Side-chain swaps in a minibinder against an abasic site processing protein

A surface that mixes positive charge with exposed nonpolar groups poses an awkward chemical problem: a partner must cover the greasy patches while compensating any charged group it takes out of water. The site considered here, on the abasic site processing protein of Alphaproteobacteria, is such a surface, and much of it is built from loops. All effects on binding described below, like the structures behind them, come from a predictive model and not from experiment.

The target sequence, which may be one domain of the protein: MCGRFTLKNKKAVKEKLGIDIKPNYNIAPLQKILIFDGKLLSYINWSYSPVWAKRPMNLINARNETLNIKPSFKNCKKCLIIADGWYEWQKIDNKKIPFYHFIANNFFYMAGIYNEFGCAIVTTSSDNNIKHIHHRQPLILDKENISKWLKNINFSKFINKEKINYYQVSSFVNSPLNNNNLCIDKI

The starting design, a helical minibinder of 63 residues: MDLDRVKEADDEDDAYEIALREIRRYYPELYREMSEFGDERDELEDEFSLEFLKGEFNIRIRQ

A model of the two together, with the target as the first chain:
Amino acid sequence: MCGRFTLKNKKAVKEKLGIDIKPNYNIAPLQKILIFDGKLLSYINWSYSPVWAKRPMNLINARNETLNIKPSFKNCKKCLIIADGWYEWQKIDNKKIPFYHFIANNFFYMAGIYNEFGCAIVTTSSDNNIKHIHHRQPLILDKENISKWLKNINFSKFINKEKINYYQVSSFVNSPLNNNNLCIDKI
Amino acid sequence: MDLDRVKEADDEDDAYEIALREIRRYYPELYREMSEFGDERDELEDEFSLEFLKGEFNIRIRQ
Repeated sequence: MCGRFTLKNKKAVKEKLGIDIKPNYNIAPLQKILIFDGKLLSYINWSYSPVWAKRPMNLINARNETLNIKPSFKNCKKCLIIADGWYEWQKIDNKKIPFYHFIANNFFYMAGIYNEFGCAIVTTSSDNNIKHIHHRQPLILDKENISKWLKNINFSKFINKEKINYYQVSSFVNSPLNNNNLCIDKI
Repeated sequence: MDLDRVKEADDEDDAYEIALREIRRYYPELYREMSEFGDERDELEDEFSLEFLKGEFNIRIRQ
């Protein structure tokens, strides 16, 4: 699952989106995250609940492949989640090894869904070069497909062909309380 | 409620199996959805954090 990410490039976000952010090197579930709903940038809770839920369910991911047919995601709205990298943990023997993933751009847009209860990251099958770390990745939208996503045009395939780069980081990132540039230090 | 009872798990894999049984018992429509559209274990691990599942179902992993 895609359960940790970054939005740390204050300068690039200010230049392209016109807002000031506080850099966060370790964005975790239940935190408020920056989204674009097609009109406004806002911070909403990273915790989605189906409309039928009697209490908060705290879903953090939704699979693009079944998004349009699962009752849990009925009546959701589509958004963009702003990020500049994400973490995945590779299971090797009895260890979980964290890797930081990024794209050459200063930041990128992950496909998201939301309702009045919060949002979730939309996921897809991992690109071949990273699937040895984890079989799922965020659905990253390139410039041509942002408008299609926000207009609720269905995509069942990974549509961004930009190379995903990665490197190993220390276990410092494991605690969501750690939020500084040591989280992304290469080891 | 039975949700308040501590459930002991041997490891993370066992914790997911316990959570899956609790979902089947208390959220049968969610369980049906997870099993109908994919492998229910893989769906559970993709959609929920382990930290949430441990809190929701009072699961403790043995050292």

Each trial makes one or two swaps in the current lead, the best binder up to that point, and is judged against it.

1. E56L replaces a glutamate in binder helix 4 that forms a salt bridge with target Arg55. The variant underperforms the starting design in silico. Leu56 finds no stable partner, and binder Asp42 loses its bonds to target Arg63 and His135. The cost probably reflects polar contacts given up without any packing in return.

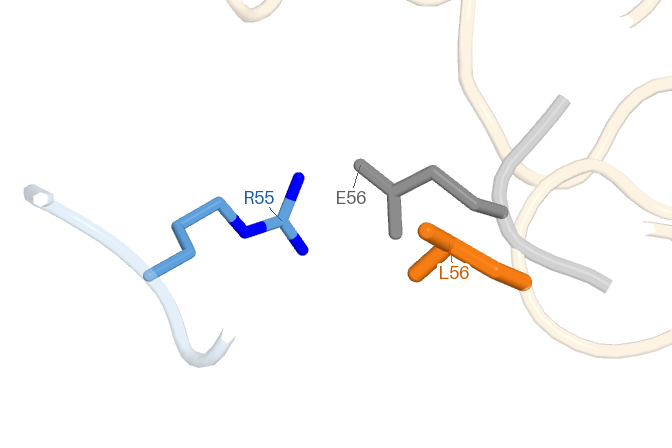
The E56L swap, with the old side chain in gray, the new one in orange and target Arg55 in blue. Each close-up shows one of several predicted models, with close polar atoms joined by dashes; some don't hold up in repeat predictions, and the text doesn't count them.

2. E47Q neutralizes a helix 3 glutamate that lies against target Leu59, pairs with Lys70 and shares a backbone hydrogen bond with Ile60. Predicted affinity is higher, and this becomes the current lead. Gln47 keeps the Leu59 and Ile60 contacts but gives up the salt bridge. An amide may be easier to bury than another carboxylate in this acidic stretch of the binder.

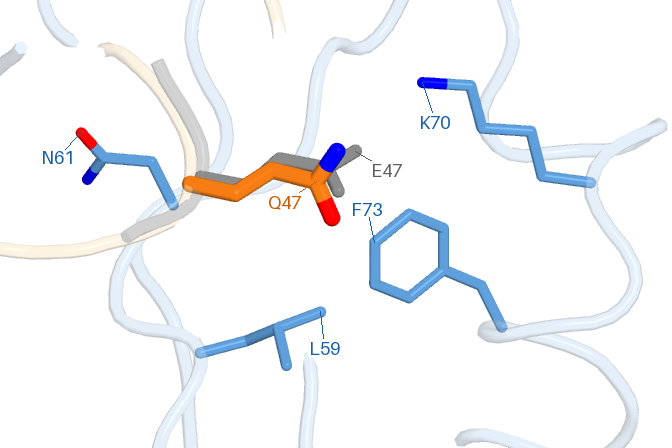
E47Q beside target Leu59, Asn61, Lys70 and Phe73.

3. D46G removes the side chain of Asp46 in helix 3, which forms a salt bridge with target Arg63 and a hydrogen bond with Thr123. The design scores far below the current lead. Gly46 only grazes target Met1, Asn61 and Arg63. Losing the carboxylate is the likely cause, and glycine may also loosen the helix.

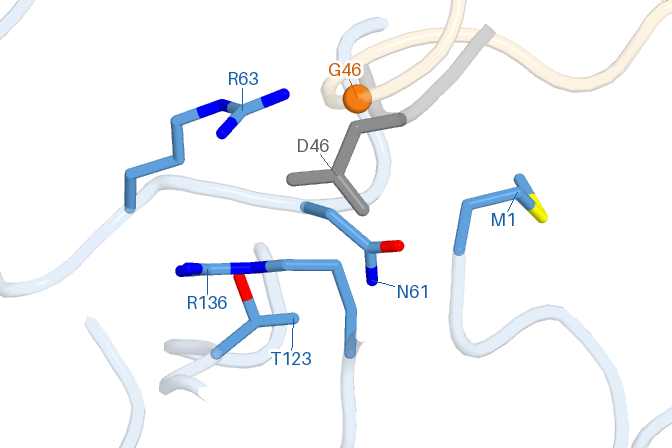
D46G among target Asn61, Arg63, Thr123 and Arg136.

4. L30W/D46E enlarges binder Leu30 in helix 2, now resting on target Trp52, and lengthens the acid that binds target Arg63 and Thr123. The pair is predicted to be advantageous and is carried forward. Trp30 lies against target Met57, while Glu46 keeps the Thr123 hydrogen bond, contacts Asn61 and Arg63, and makes its salt bridge with Arg136 instead. Either the added nonpolar surface or the longer reach could be responsible.

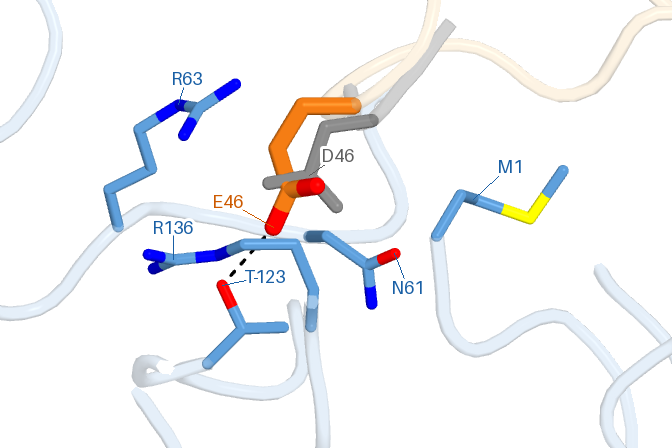
D46E among target Asn61, Arg63, Thr123 and Arg136.

5. E33A/E56Q alters two glutamates. Glu33, in helix 2, lies along target Lys70, Pro71 and Ser72, hydrogen bonding to both the backbone and side chain of the serine; Glu56 now only brushes target Arg55. Predicted affinity is much lower. Ala33 touches target Trp52 and bonds to Ser72 through its own backbone. The lost Glu33 side-chain bonds seem the likelier cause, although the swaps are not separated.

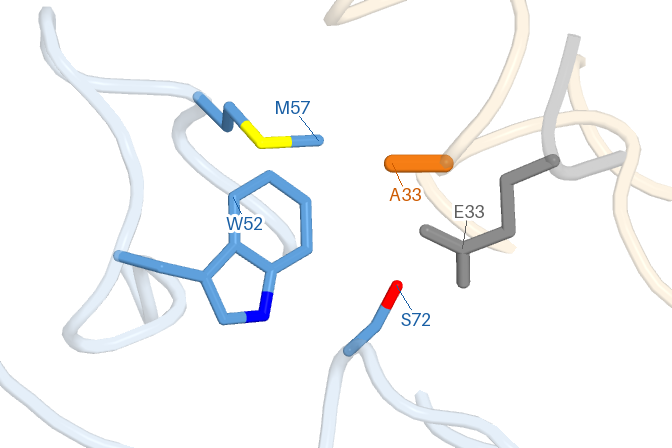
E33A with target Trp52, Met57 and Ser72, the old binder superimposed on the new pose.

6. F37I/E56H changes Phe37 in helix 2, which covers target Ile69 and Lys70, together with Glu56 at the fringe of target Arg55. This variant scores below the current lead. Ile37 hardly reaches Lys70, and His56 remains as peripheral as its predecessor. A short, branched side chain probably cannot span the target loop as the ring does.

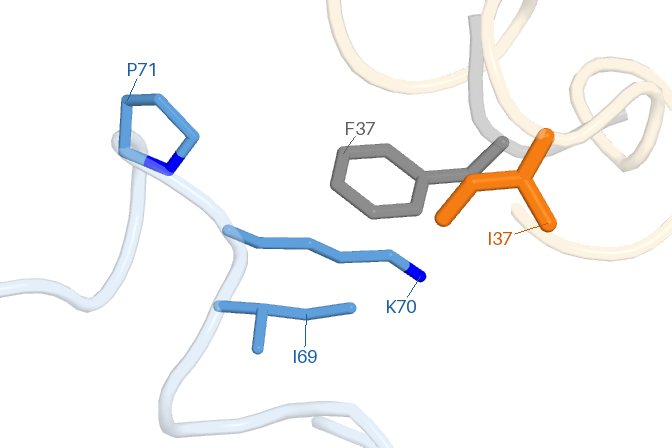
F37I next to target Ile69, Lys70 and Pro71.

7. E33W/Q47F puts aromatic rings in place of Glu33, the partner of target Ser72, and Gln47, which contacts target Ile60 and Phe73. The combination is predicted to be severely damaging. Yet Trp33 spreads over target Trp52, Met57, Leu59 and Phe73 and hydrogen bonds to Lys70 and Ser72, while Phe47 adds packing against target Asn61 and Lys70. These gains may not repay the loss of the bond to the Ser72 backbone and of binder Glu43's salt bridge with Lys70.

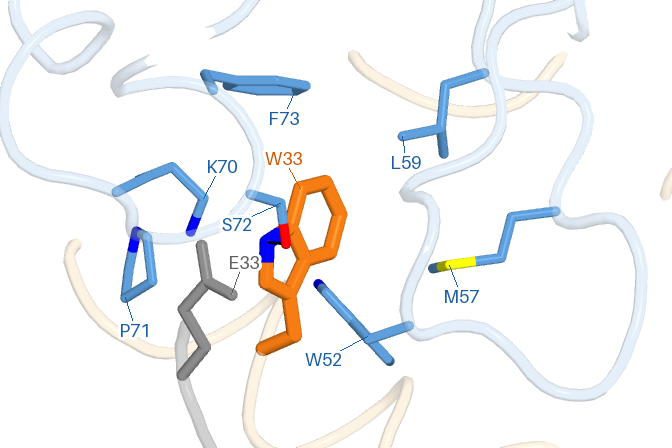
E33W amid target Trp52, Met57, Leu59, Lys70, Ser72 and Phe73.

8. F48L/S49D edits the loop after helix 3, where Phe48 sits on target Met57 and Leu59, and Ser49 skims target Met1, Pro29 and Ile60. In silico, the result underperforms by a wide margin. Leu48 retains only Leu59, and Asp49 meets Met1 without forming a salt bridge. Thinner cover of the nonpolar patch and an unpaired charge are both plausible penalties.

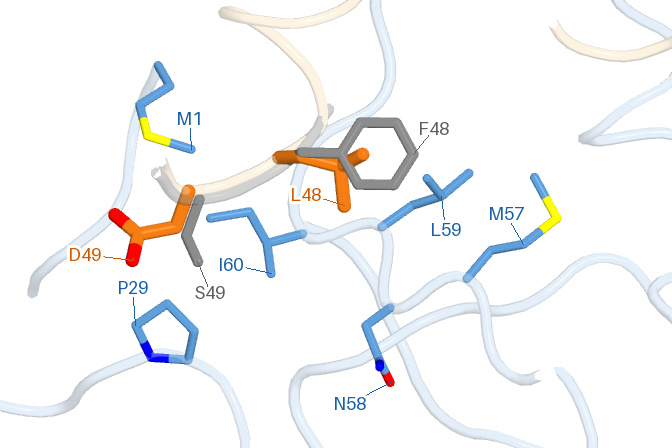
F48L/S49D with target Met1, Pro29, Met57, Leu59 and Ile60.

9. Q47E restores the original acid at a position that bonds to the backbone of target Ile60 and leans on Phe73. Predicted affinity is lower. Glu47 keeps both contacts and even regains the salt bridge with target Lys70. As in trial 2, the amide is preferred, suggesting that the ion pair does not cover the cost of dehydrating a charge here.

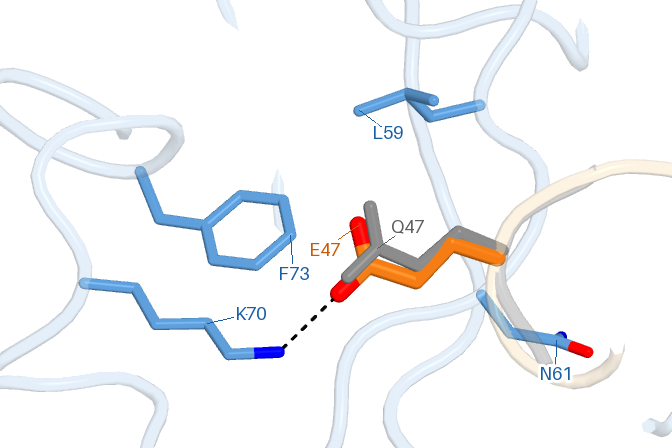
Q47E beside target Leu59, Asn61, Lys70 and Phe73.

10. Y26R/F52V replaces Tyr26 in helix 1, in faint contact with target Arg55, and Phe52 in helix 4, which rests on target Met57 and Asn58. The variant outperforms the current lead in silico and takes its place. Val52 fits against target Leu30 and Asn58, Arg26 lies along Arg55 despite their like charges, and binder Trp30 gains contact with target Trp52. The smaller valine may let the surfaces settle together, but neither swap can be credited alone.

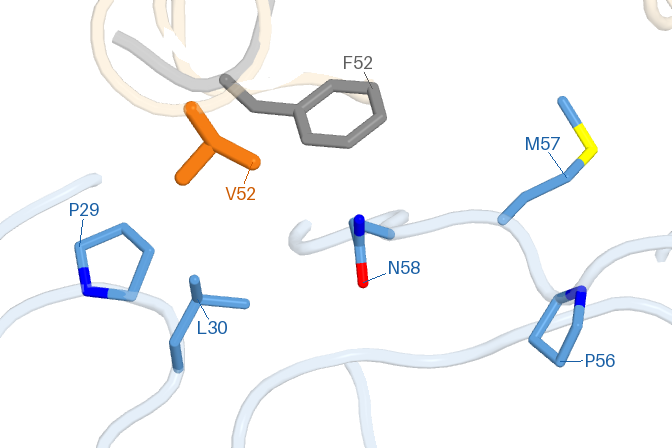
F52V with target Pro29, Leu30, Met57 and Asn58.

11. E33W/V52Q exchanges the glutamate bonded to target Ser72 and the valine seated on target Leu30 and Asn58. The design scores far below the current lead. This time Trp33 touches only target Pro71, while Gln52 makes glancing contact with target Met1, Pro29 and Ile60. Both the missing hydrogen bonds and the lost packing probably contribute.

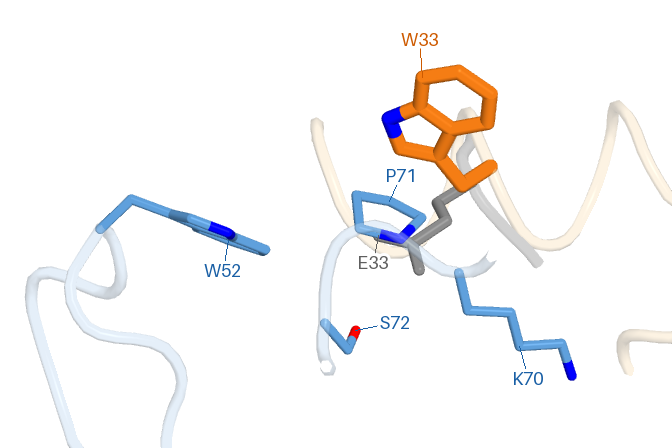
E33W near target Trp52, Lys70, Pro71 and Ser72.

12. R26M/D42E changes Arg26, which lies along target Arg55, and Asp42 in helix 3, whose backbone bonds to target Arg63. The swaps are predicted to be tolerated, with essentially no change, and are not kept. Met26 preserves the packing without the like charge, whereas Glu42 scarcely meets Arg63. Either both positions are permissive or a gain and a loss cancel.

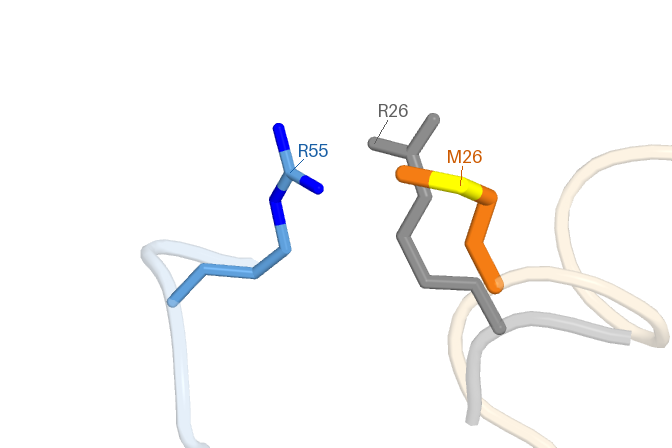
R26M alongside target Arg55.

13. W30I/V52S shrinks Trp30, which spans target Trp52 and Met57, and Val52, which contacts target Leu30 and Asn58. Predicted affinity is lower. Ile30 holds only Met57, Ser52 just brushes target Pro29 and Leu30, and binder Tyr27 loses a hydrogen bond to the backbone of target Pro56. Reduced nonpolar burial at either position could explain the decline.

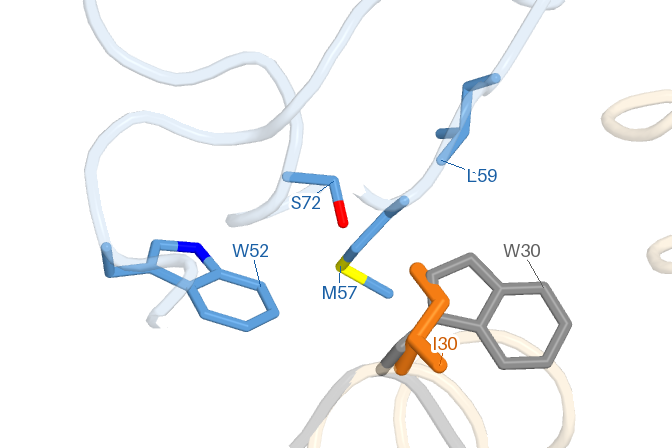
W30I with target Trp52, Met57, Leu59 and Ser72.

14. E46L/Q47I makes two helix 3 residues aliphatic: Glu46, which engages target Arg63, Thr123 and Arg136, and Gln47, which meets target Ile60 and Phe73. The change is predicted to be highly damaging. The binder can no longer be placed reliably, so no new contacts can be described. As in trial 3, removing the acid from a basic pocket is a reasonable suspect, though Ile47 may share the blame.

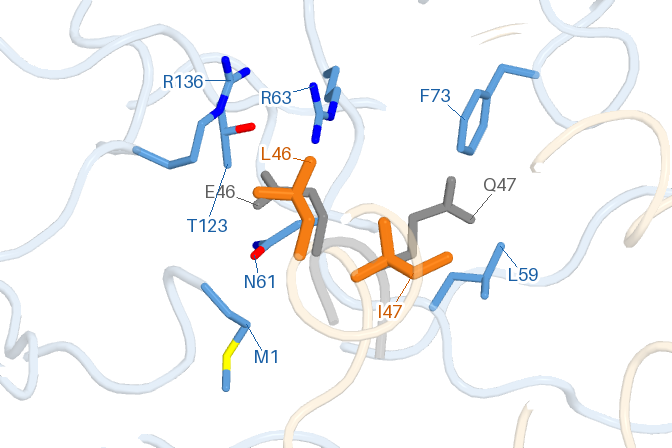
E46L/Q47I with target Leu59, Arg63, Phe73, Thr123 and Arg136.

15. E33S shortens the glutamate that runs along target Lys70, Pro71 and Ser72. This single swap greatly underperforms in silico. Ser33 touches only Pro71 and makes neither hydrogen bond to Ser72. Polarity alone appears insufficient without the reach and carboxylate of glutamate.

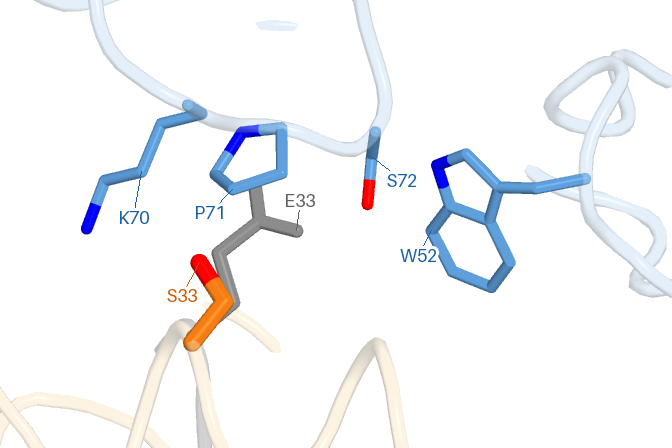
E33S near target Trp52, Lys70, Pro71 and Ser72.

16. E12Q/E33P neutralizes Glu12 in helix 1, the salt-bridge partner of target Lys96, and substitutes proline for the glutamate at target Ser72. Predicted affinity is far lower. Gln12 still hydrogen bonds to Lys96, while Pro33 contacts target Lys70 and Pro71 but not Ser72. Given trial 15, losing Glu33 could suffice, and proline may also distort helix 2.

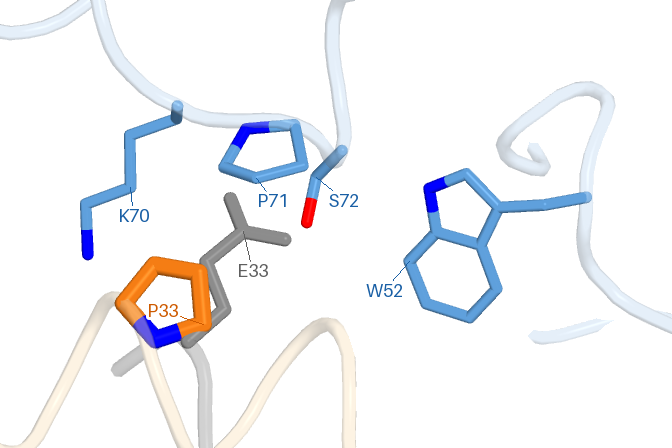
E33P near target Trp52, Lys70, Pro71 and Ser72.

The best design overall is that of trial 10, carrying Y26R/L30W/D46E/E47Q/F52V. It scores far above the starting design, and its interface is predicted with confidence.

Its sequence: MDLDRVKEADDEDDAYEIALREIRRRYPEWYREMSEFGDERDELEEQFSLEVLKGEFNIRIRQ

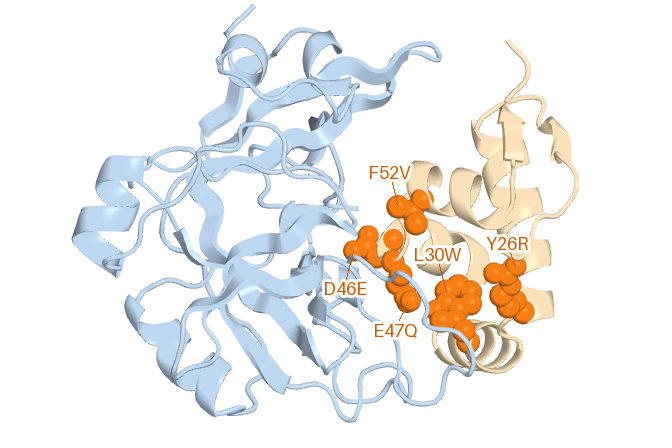
The final complex, with the target in pale blue, the binder in pale orange and side chains that differ from the start as orange spheres.

The predictions favor a binder with two precisely placed acids. Glu33 hydrogen bonds to the backbone and side chain of target Ser72, and Glu46 reaches into the pocket of target Arg63, Thr123 and Arg136. Negative charge is not favored everywhere, however: at binder position 47, near target Leu59 and Phe73, neutral glutamine is preferred even at the price of a salt bridge.

Around these anchors, the favored designs carry aromatic side chains: Trp30 on target Trp52 and Met57, Phe37 on target Ile69 to Pro71, and Phe48 on target Met57 to Leu59. A compact, nonpolar Val52 meets target Leu30. These preferences come from paired swaps and are less certain, as is the apparent latitude at binder positions 26 and 42. The predictions argue against replacing Glu33, even with a ring that touches more of the target, against removing the acid at position 46, and against trimming those three aromatics or making position 52 polar.